Student: The target is a quercetin dioxygenase-like cupin family protein from Bacteroidota.

Target sequence: MKQSKEFLLHKEIAVETVGNGVTRQIFGYNSQILLAKITFEKGSIGDVHQHPHVQTSYIESGKFEVMINNSKQILEKGDGFFVPGDTDHGVVCLEAGVIIDTFTPAREDFLK

Starting nanobody: EVQLVESGGGLVQAGGSLRLSCVASGIAVSEEVLAWYRQPPGNERDWVATIHRDVTAYADSVKGRFTVSRDNAKNTLYLQMNSLEPEDTATYYCWDQWNRIWGQGTLVTVSS

A model of the two together, with the target as the first chain:
Amino acid sequence: MKQSKEFLLHKEIAVETVGNGVTRQIFGYNSQILLAKITFEKGSIGDVHQHPHVQTSYIESGKFEVMINNSKQILEKGDGFFVPGDTDHGVVCLEAGVIIDTFTPAREDFLK
Amino acid sequence: EVQLVESGGGLVQAGGSLRLSCVASGIAVSEEVLAWYRQPPGNERDWVATIHRDVTAYADSVKGRFTVSRDNAKNTLYLQMNSLEPEDTATYYCWDQWNRIWGQGTLVTVSS
């Protein structure tokens, strides 16, 4: 797997539809790490799923209810969450906004 | 055990109305992320509407015609469908995102 450019300008990054009311932009990455910007419309859902990658996430804007395993928490701008590998997690957008996700190792499935 | 049971489907003329019900057990509809999906004959399931807390969202194709709601005392999710069109013909399913459970579906046929 290759790596991204050093400087990532949002206007030059492709916006991918990844669900109803959910889009993704892939920012910096190499084989070890990947950062993605996920934009949610109000009421949109990030389906409950799991992956081996460790994930750390930051709420840039909006408001979300996040489930990790069986624990649920409402998070808003300035909050974050941490997902260990192979852990069920999902989100519901309560107010339109943006979540920044970082994964280690890189989510190679995003780069296909 | 979580169960979702849809009812209220049937045959209706174009321009008509139907109200679908989804009775839940094993969960409280007030706490869940619940959605309606529909599967037209020979096609994949399409998202229709979502309700969680005080947030609702609708697919563009049904906005203004369909209303999702719930009755917490009856533990029931509703879909009010107005101004039905033949393209609304489908099996309608309710979905619980946190538990990843589907109901059995209820068939709606809209005749021209």

Tutor: All structures and binding effects here are predicted by computation, not measured in a laboratory.

Student: Numbering sequentially along each chain, what does H52F do in the nanobody's CDR2?

Tutor: It scores below the starting design, which remains the incumbent. His52 hydrogen-bonds to the target's Glu65 and rests against Val92. Phenylalanine touches Glu65 and Leu94, but its ring has no polar group to make that bond, which may be part of the cost.

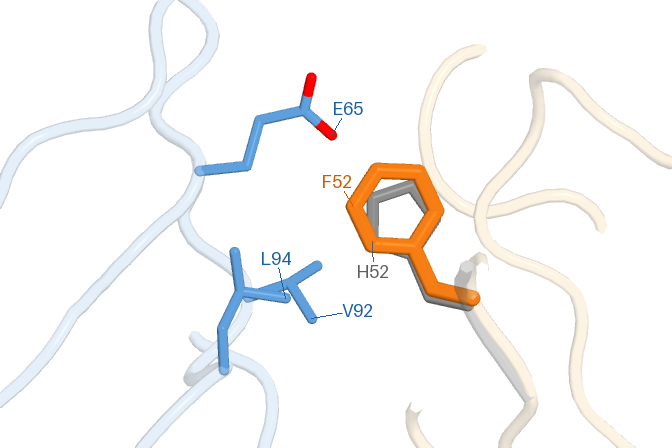
H52F beside target Glu65, Val92 and Leu94, with the old side chain gray, the new one orange and target residues blue. Each close-up shows one of several predicted models, with close polar atoms joined by dashes; the description keeps to bonds found in a majority of the models.

Student: What about A57R, in the same loop?

Tutor: The modelled interface improves, and this becomes the incumbent. Ala57 touches only the target's Gly43. Arginine lies along Gly43 and Ser44, forms a salt bridge with Glu41, and hydrogen-bonds to Asn20 and the backbone of Lys42. Its reach and charged tip seem to suit this polar patch, although the binder's Gln97 loses a hydrogen bond to the backbone of target Gly46.

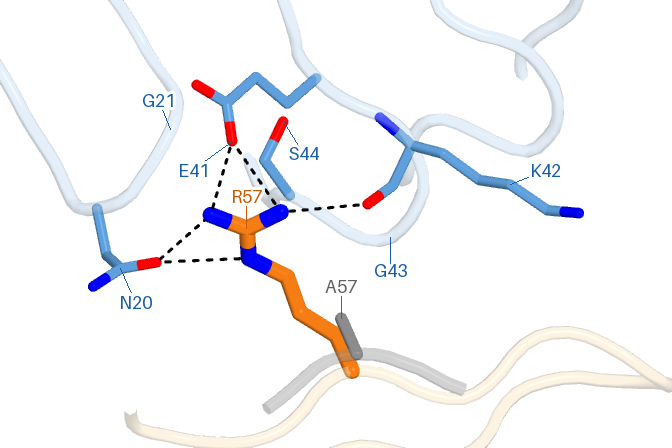
A57R with target Asn20 and the stretch from Glu41 to Ser44.

Student: With Arg57 in place, how does H52Y fare?

Tutor: It comes out behind in the prediction, so His52 stays. Tyrosine keeps the hydrogen bond to the target's Glu65 and the contact with Val92, and adds Leu94. The contacts do not explain the decline. Since phenylalanine also falls short, the smaller histidine ring may simply fit better.

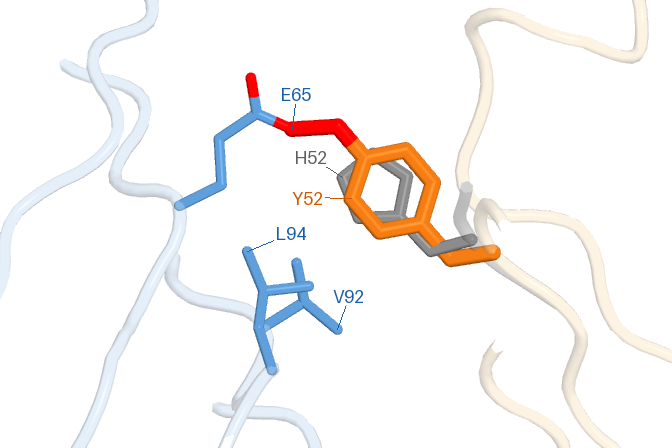
H52Y near target Glu65, Val92 and Leu94.

Student: And reversing the charge next door, with R53E?

Tutor: Predicted affinity decreases, and the substitution is dropped. Arg53 forms a salt bridge with the target's Glu65 and leans on Ile74, while glutamate finds no lasting partner. The binder's Val55 also leaves target Leu94. A negative charge is probably unwelcome so near Glu65.

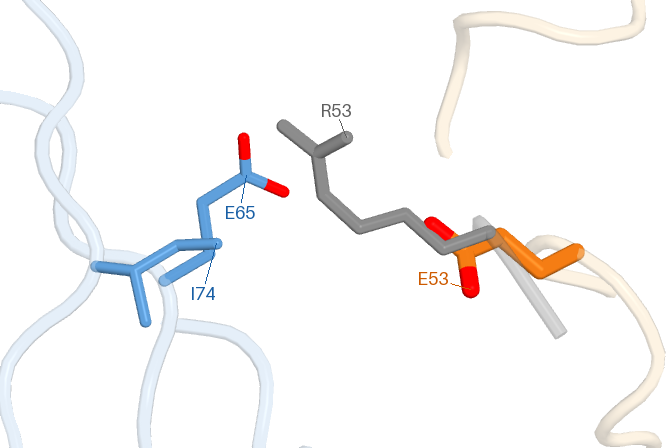
R53E with target Glu65 and Ile74.

Student: The next step pairs a CDR2 substitution with one in CDR3: V55I/Q97H.

Tutor: The pair scores about level with the incumbent and is not kept. Isoleucine touches the target's Lys42 and Leu94 just as valine does, so its extra carbon finds no new partner. Histidine keeps Gln97's contacts with target Ile45 and Asp47 but gives up Val48.

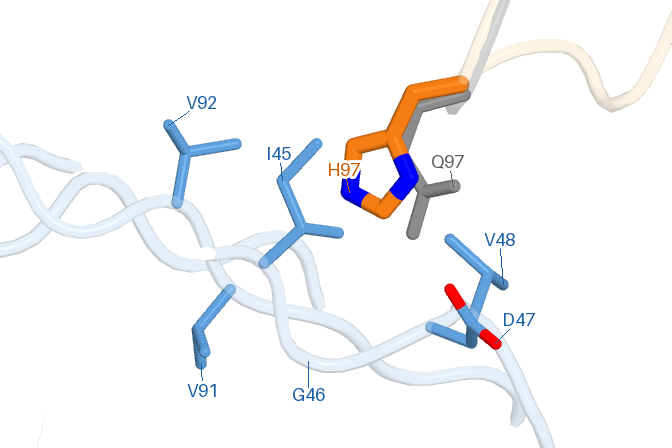
Q97H near target Ile45, Asp47 and Val48.

Student: What happens with E32D/R57N?

Tutor: The modelled interface deteriorates sharply, so neither is carried forward. In CDR1, Glu32 has a salt bridge to the target's Lys72, which the shorter aspartate does not hold. Asn57 touches only Gly43, losing arginine's bonds to Asn20, Glu41 and Lys42. Both side chains may be too short, but this step cannot divide the blame.

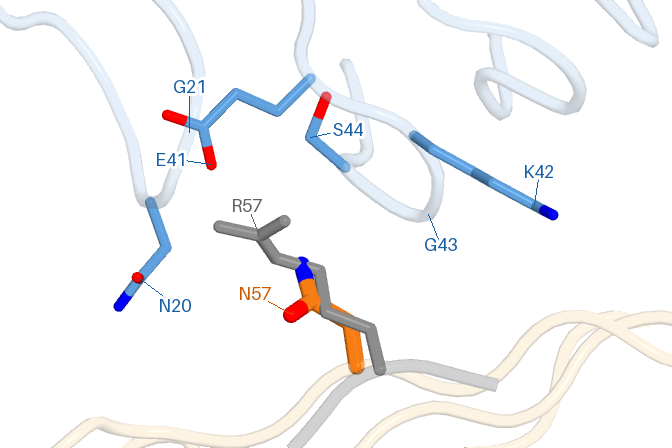
R57N with target Asn20, Glu41, Lys42 and Gly43.

Student: And R57S by itself?

Tutor: It scores far below the incumbent, and Arg57 stays. Serine hydrogen-bonds to the backbone of the target's Gly43, but Asn20, Glu41, Lys42 and Ser44 are all left behind. A small polar group apparently cannot replace a long, positive one here.

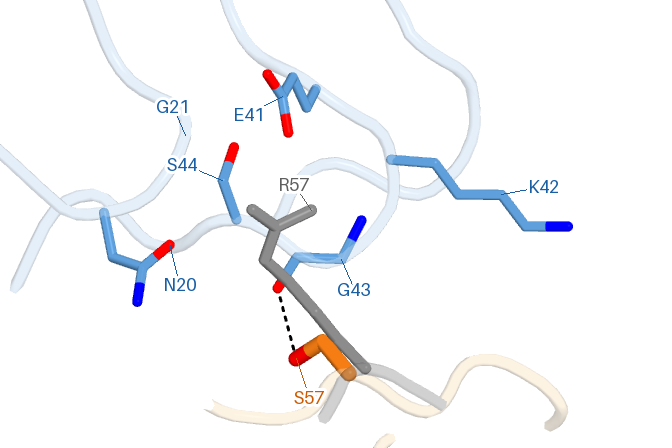
R57S with target Asn20 and Glu41 through Ser44.

Student: How about aromatic rings in CDR2 and CDR3 together, H52Y/R100W?

Tutor: This comes out far behind in the prediction and is discarded. No reliable binding arrangement emerges, so I cannot describe new contacts. The incumbent's His52 bonds to target Glu65, while Arg100 touches Val48 and pairs with Asp88. H52Y alone costs less, suggesting that tryptophan, bulky and uncharged, adds to the damage.

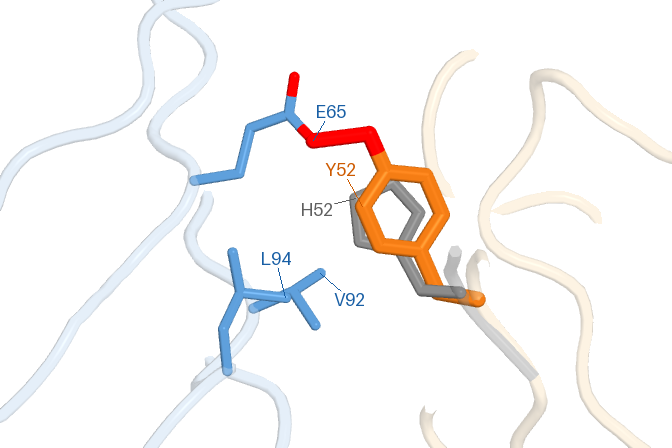
H52Y with target Glu65, Val92 and Leu94.

Student: What does E31Y/R100E give?

Tutor: A decrease in predicted affinity, which leaves the incumbent in place. Position 31 in CDR1 has no stable target contact with either residue. Glu100 still touches the target's Val48, but puts a negative charge beside Asp88, where arginine makes a salt bridge. That repulsion is the likelier cause, though the substitutions are not separated.

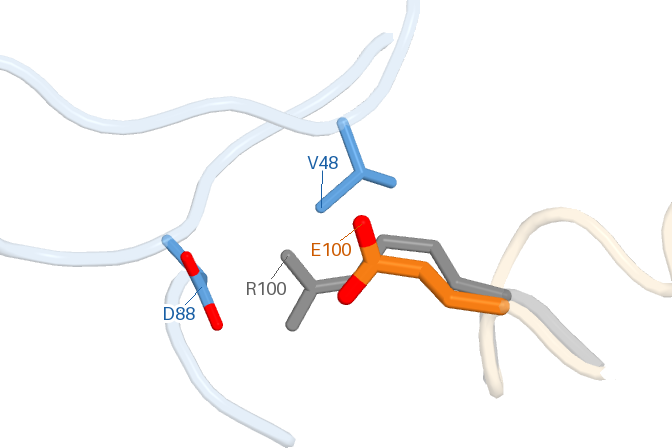
R100E beside target Val48 and Asp88.

Student: Back in CDR2, what about T50R?

Tutor: It scores above the incumbent and takes over, so the design now carries T50R/A57R. Thr50 rests against the target's Ile45. Arginine keeps that contact and also hydrogen-bonds to the backbone of Gly43. That added bond plausibly outweighs the packing lost elsewhere, between binder Val33 and target Ile45, and between binder Gln97 and target Val48.

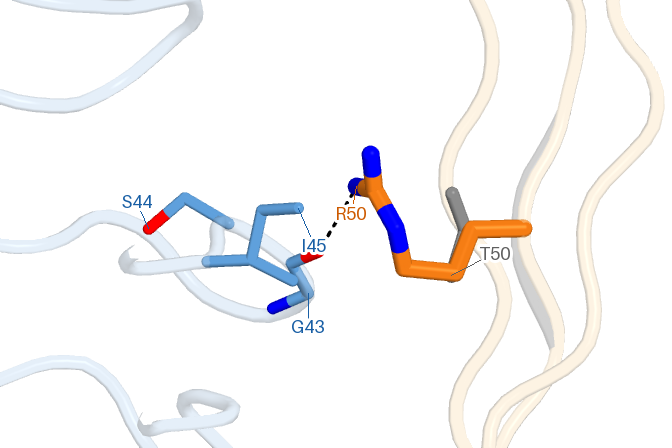
T50R with target Gly43, Ser44 and Ile45.

Student: Does Q97V change anything?

Tutor: Predicted affinity is essentially unchanged, and Gln97 remains. Both residues touch only the target's Ile45, so a hydrophobic side chain gains no new partner. The salt bridge from binder Glu32 to target Lys72 disappears, as does binder Arg53's contact with Ile74, without an evident net cost.

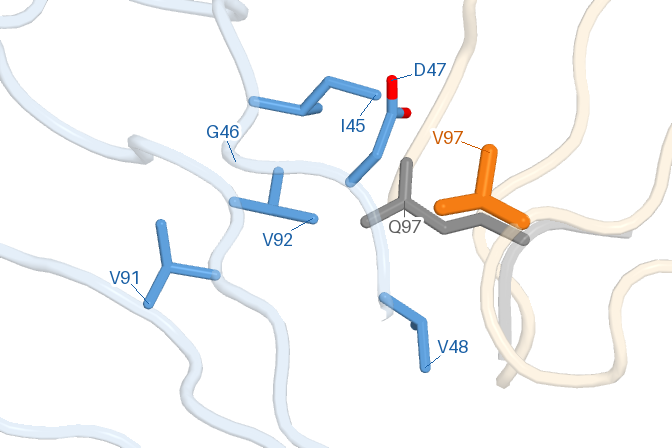
Q97V near target Ile45 through Val48.

Student: And R57S/Q97M?

Tutor: The modelled interface deteriorates, and the pair is set aside. Methionine adds the target's Val48 to the Ile45 contact, and the binder's Trp95 now meets Ile45 too. Serine, however, only grazes Gly43 and loses arginine's polar network. Given the earlier result for R57S alone, serine is the probable liability.

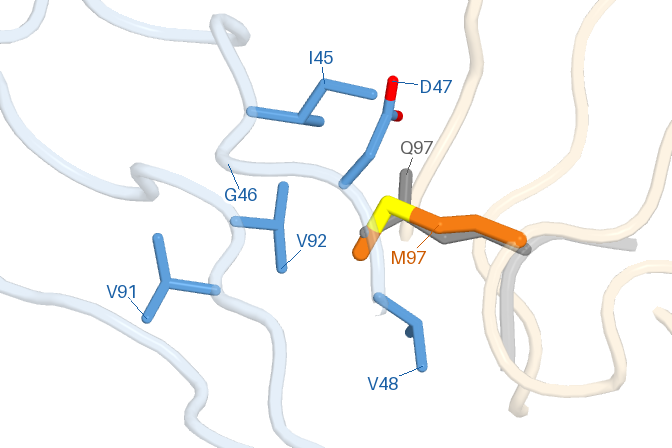
Q97M near target Ile45 and Val48.

Student: What if that CDR2 position turns acidic, with R57D?

Tutor: Predicted affinity decreases steeply, and no convincing complex is obtained, so Arg57 is retained. Aspartate is much shorter and would bring a negative charge to the patch containing the target's Glu41. It also cannot donate the hydrogen bonds that arginine offers.

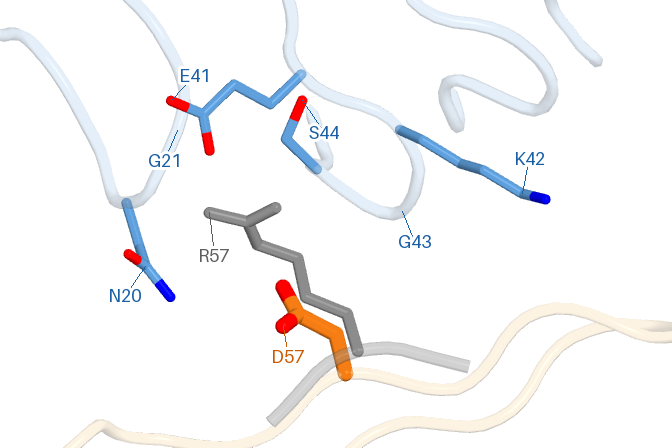
R57D with target Asn20, Glu41, Lys42, Gly43 and Ser44.

Student: What about W98E in CDR3?

Tutor: It falls far behind in the prediction and is rejected, with the binder's placement left uncertain. Trp98 covers a broad patch of the target: Val48, Met67, Gly90, Val91 and Val92, along with Glu65 and Lys72. Glutamate presumably cannot fill that largely nonpolar surface, and its charge would sit near Glu65.

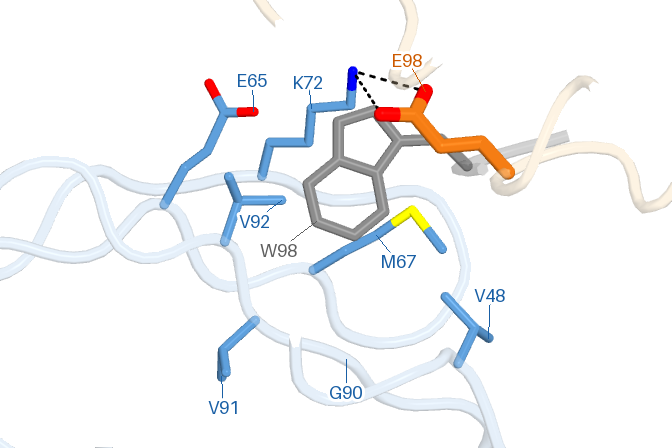
W98E among target Val48, Glu65, Met67, Lys72 and Gly90 through Val92.

Student: How does V33R/Q97L turn out?

Tutor: Far below the incumbent, which stands. Again the prediction settles on no dependable arrangement. Val33 in CDR1 normally lies against the target's Val92, and Gln97 against Ile45. Since position 97 accepts valine, I suspect the large, charged arginine at a hydrophobic contact, but neither substitution is tested alone.

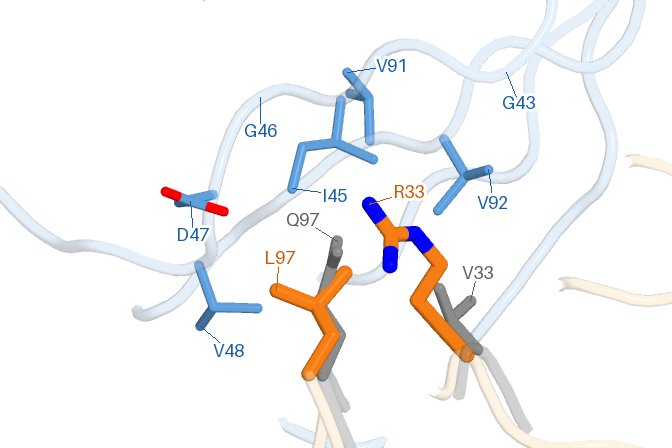
V33R/Q97L near target Ile45, Val48, Val91 and Val92.

Student: What is the result of R53K/Q97E?

Tutor: Predicted affinity increases, and both substitutions join the incumbent. Lys53 keeps the contact with the target's Ile74 but drops arginine's salt bridge to Glu65, which now takes a hydrogen bond from the binder's Trp98. Glu97 extends from target Ile45 to Asp47 and Val48, and hydrogen-bonds to the Val48 backbone. These gains may offset its unfavorable closeness to the negative Asp47. Neither substitution can be credited alone, but the salt bridge from position 53 appears dispensable.

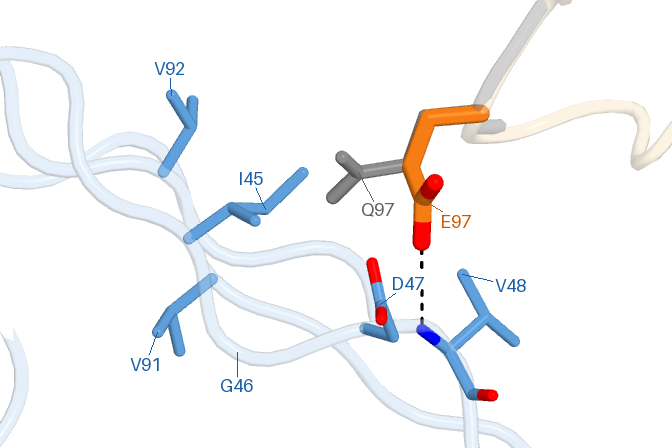
Q97E with target Ile45, Asp47 and Val48.

Student: On that design, what does E32N do?

Tutor: It comes out about even in the prediction, so Glu32 stays. Asparagine merely brushes the target's Lys72, where glutamate forms a salt bridge, and binder Glu97 loses its packing against target Val48. The bridge seems to contribute little, which also points to R57N as the main problem in E32D/R57N.

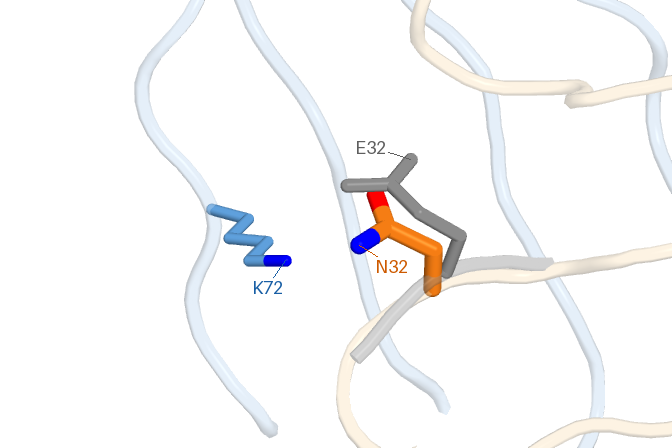
E32N beside target Lys72.

Student: And R100Y?

Tutor: The modelled interface deteriorates, and Arg100 is kept. Tyrosine preserves the contact with the target's Val48 but cannot form the salt bridge to Asp88. Together with the pairs containing glutamate or tryptophan here, this suggests that the positive charge matters.

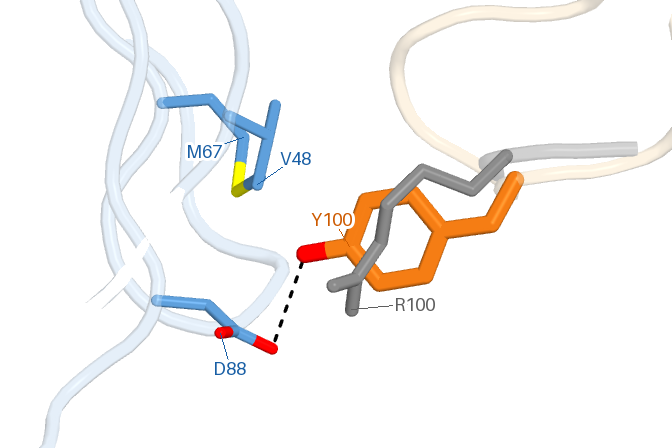
R100Y with target Val48, Met67 and Asp88.

Student: Which design is best overall?

Tutor: The one carrying T50R/R53K/A57R/Q97E. It scores far above the start, and its interface is predicted with confidence.

Final nanobody: EVQLVESGGGLVQAGGSLRLSCVASGIAVSEEVLAWYRQPPGNERDWVARIHKDVTRYADSVKGRFTVSRDNAKNTLYLQMNSLEPEDTATYYCWDEWNRIWGQGTLVTVSS

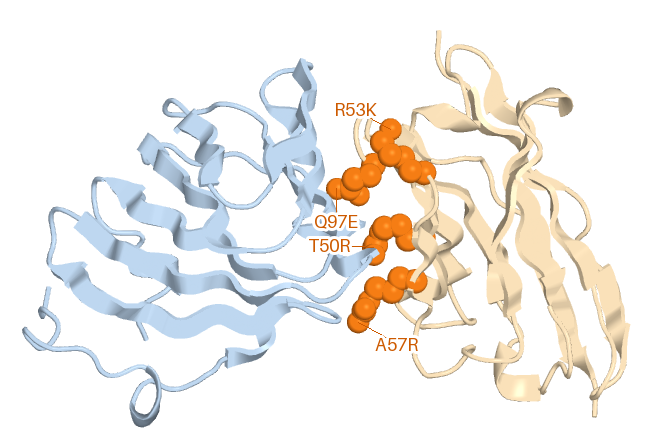
The final complex, with the target pale blue, the binder pale orange and side chains that differ from the start as orange spheres.

Student: So what does this target want from a binder?

Tutor: The predictions favor a large aromatic anchor with long, positive side chains around it. The binder's Trp98 covers the target's nonpolar patch around Val48, Met67 and Val92. Arg57 engages target Asn20, Glu41 and the Lys42 backbone, Arg50 reaches the Gly43 backbone while resting on Ile45, and Arg100 pairs with Asp88. At binder position 52, facing target Glu65, they prefer histidine to larger rings.

Binder positions 32 and 97 look more tolerant, and 55 seems to accept either valine or isoleucine. The best design has glutamate at 97 alongside lysine at 53, a gain seen only as a pair. The predictions argue against short side chains at 57, acidic ones at 53, 57, 98 or 100, losing the positive charge at 100, and probably a bulky charged residue in place of Val33.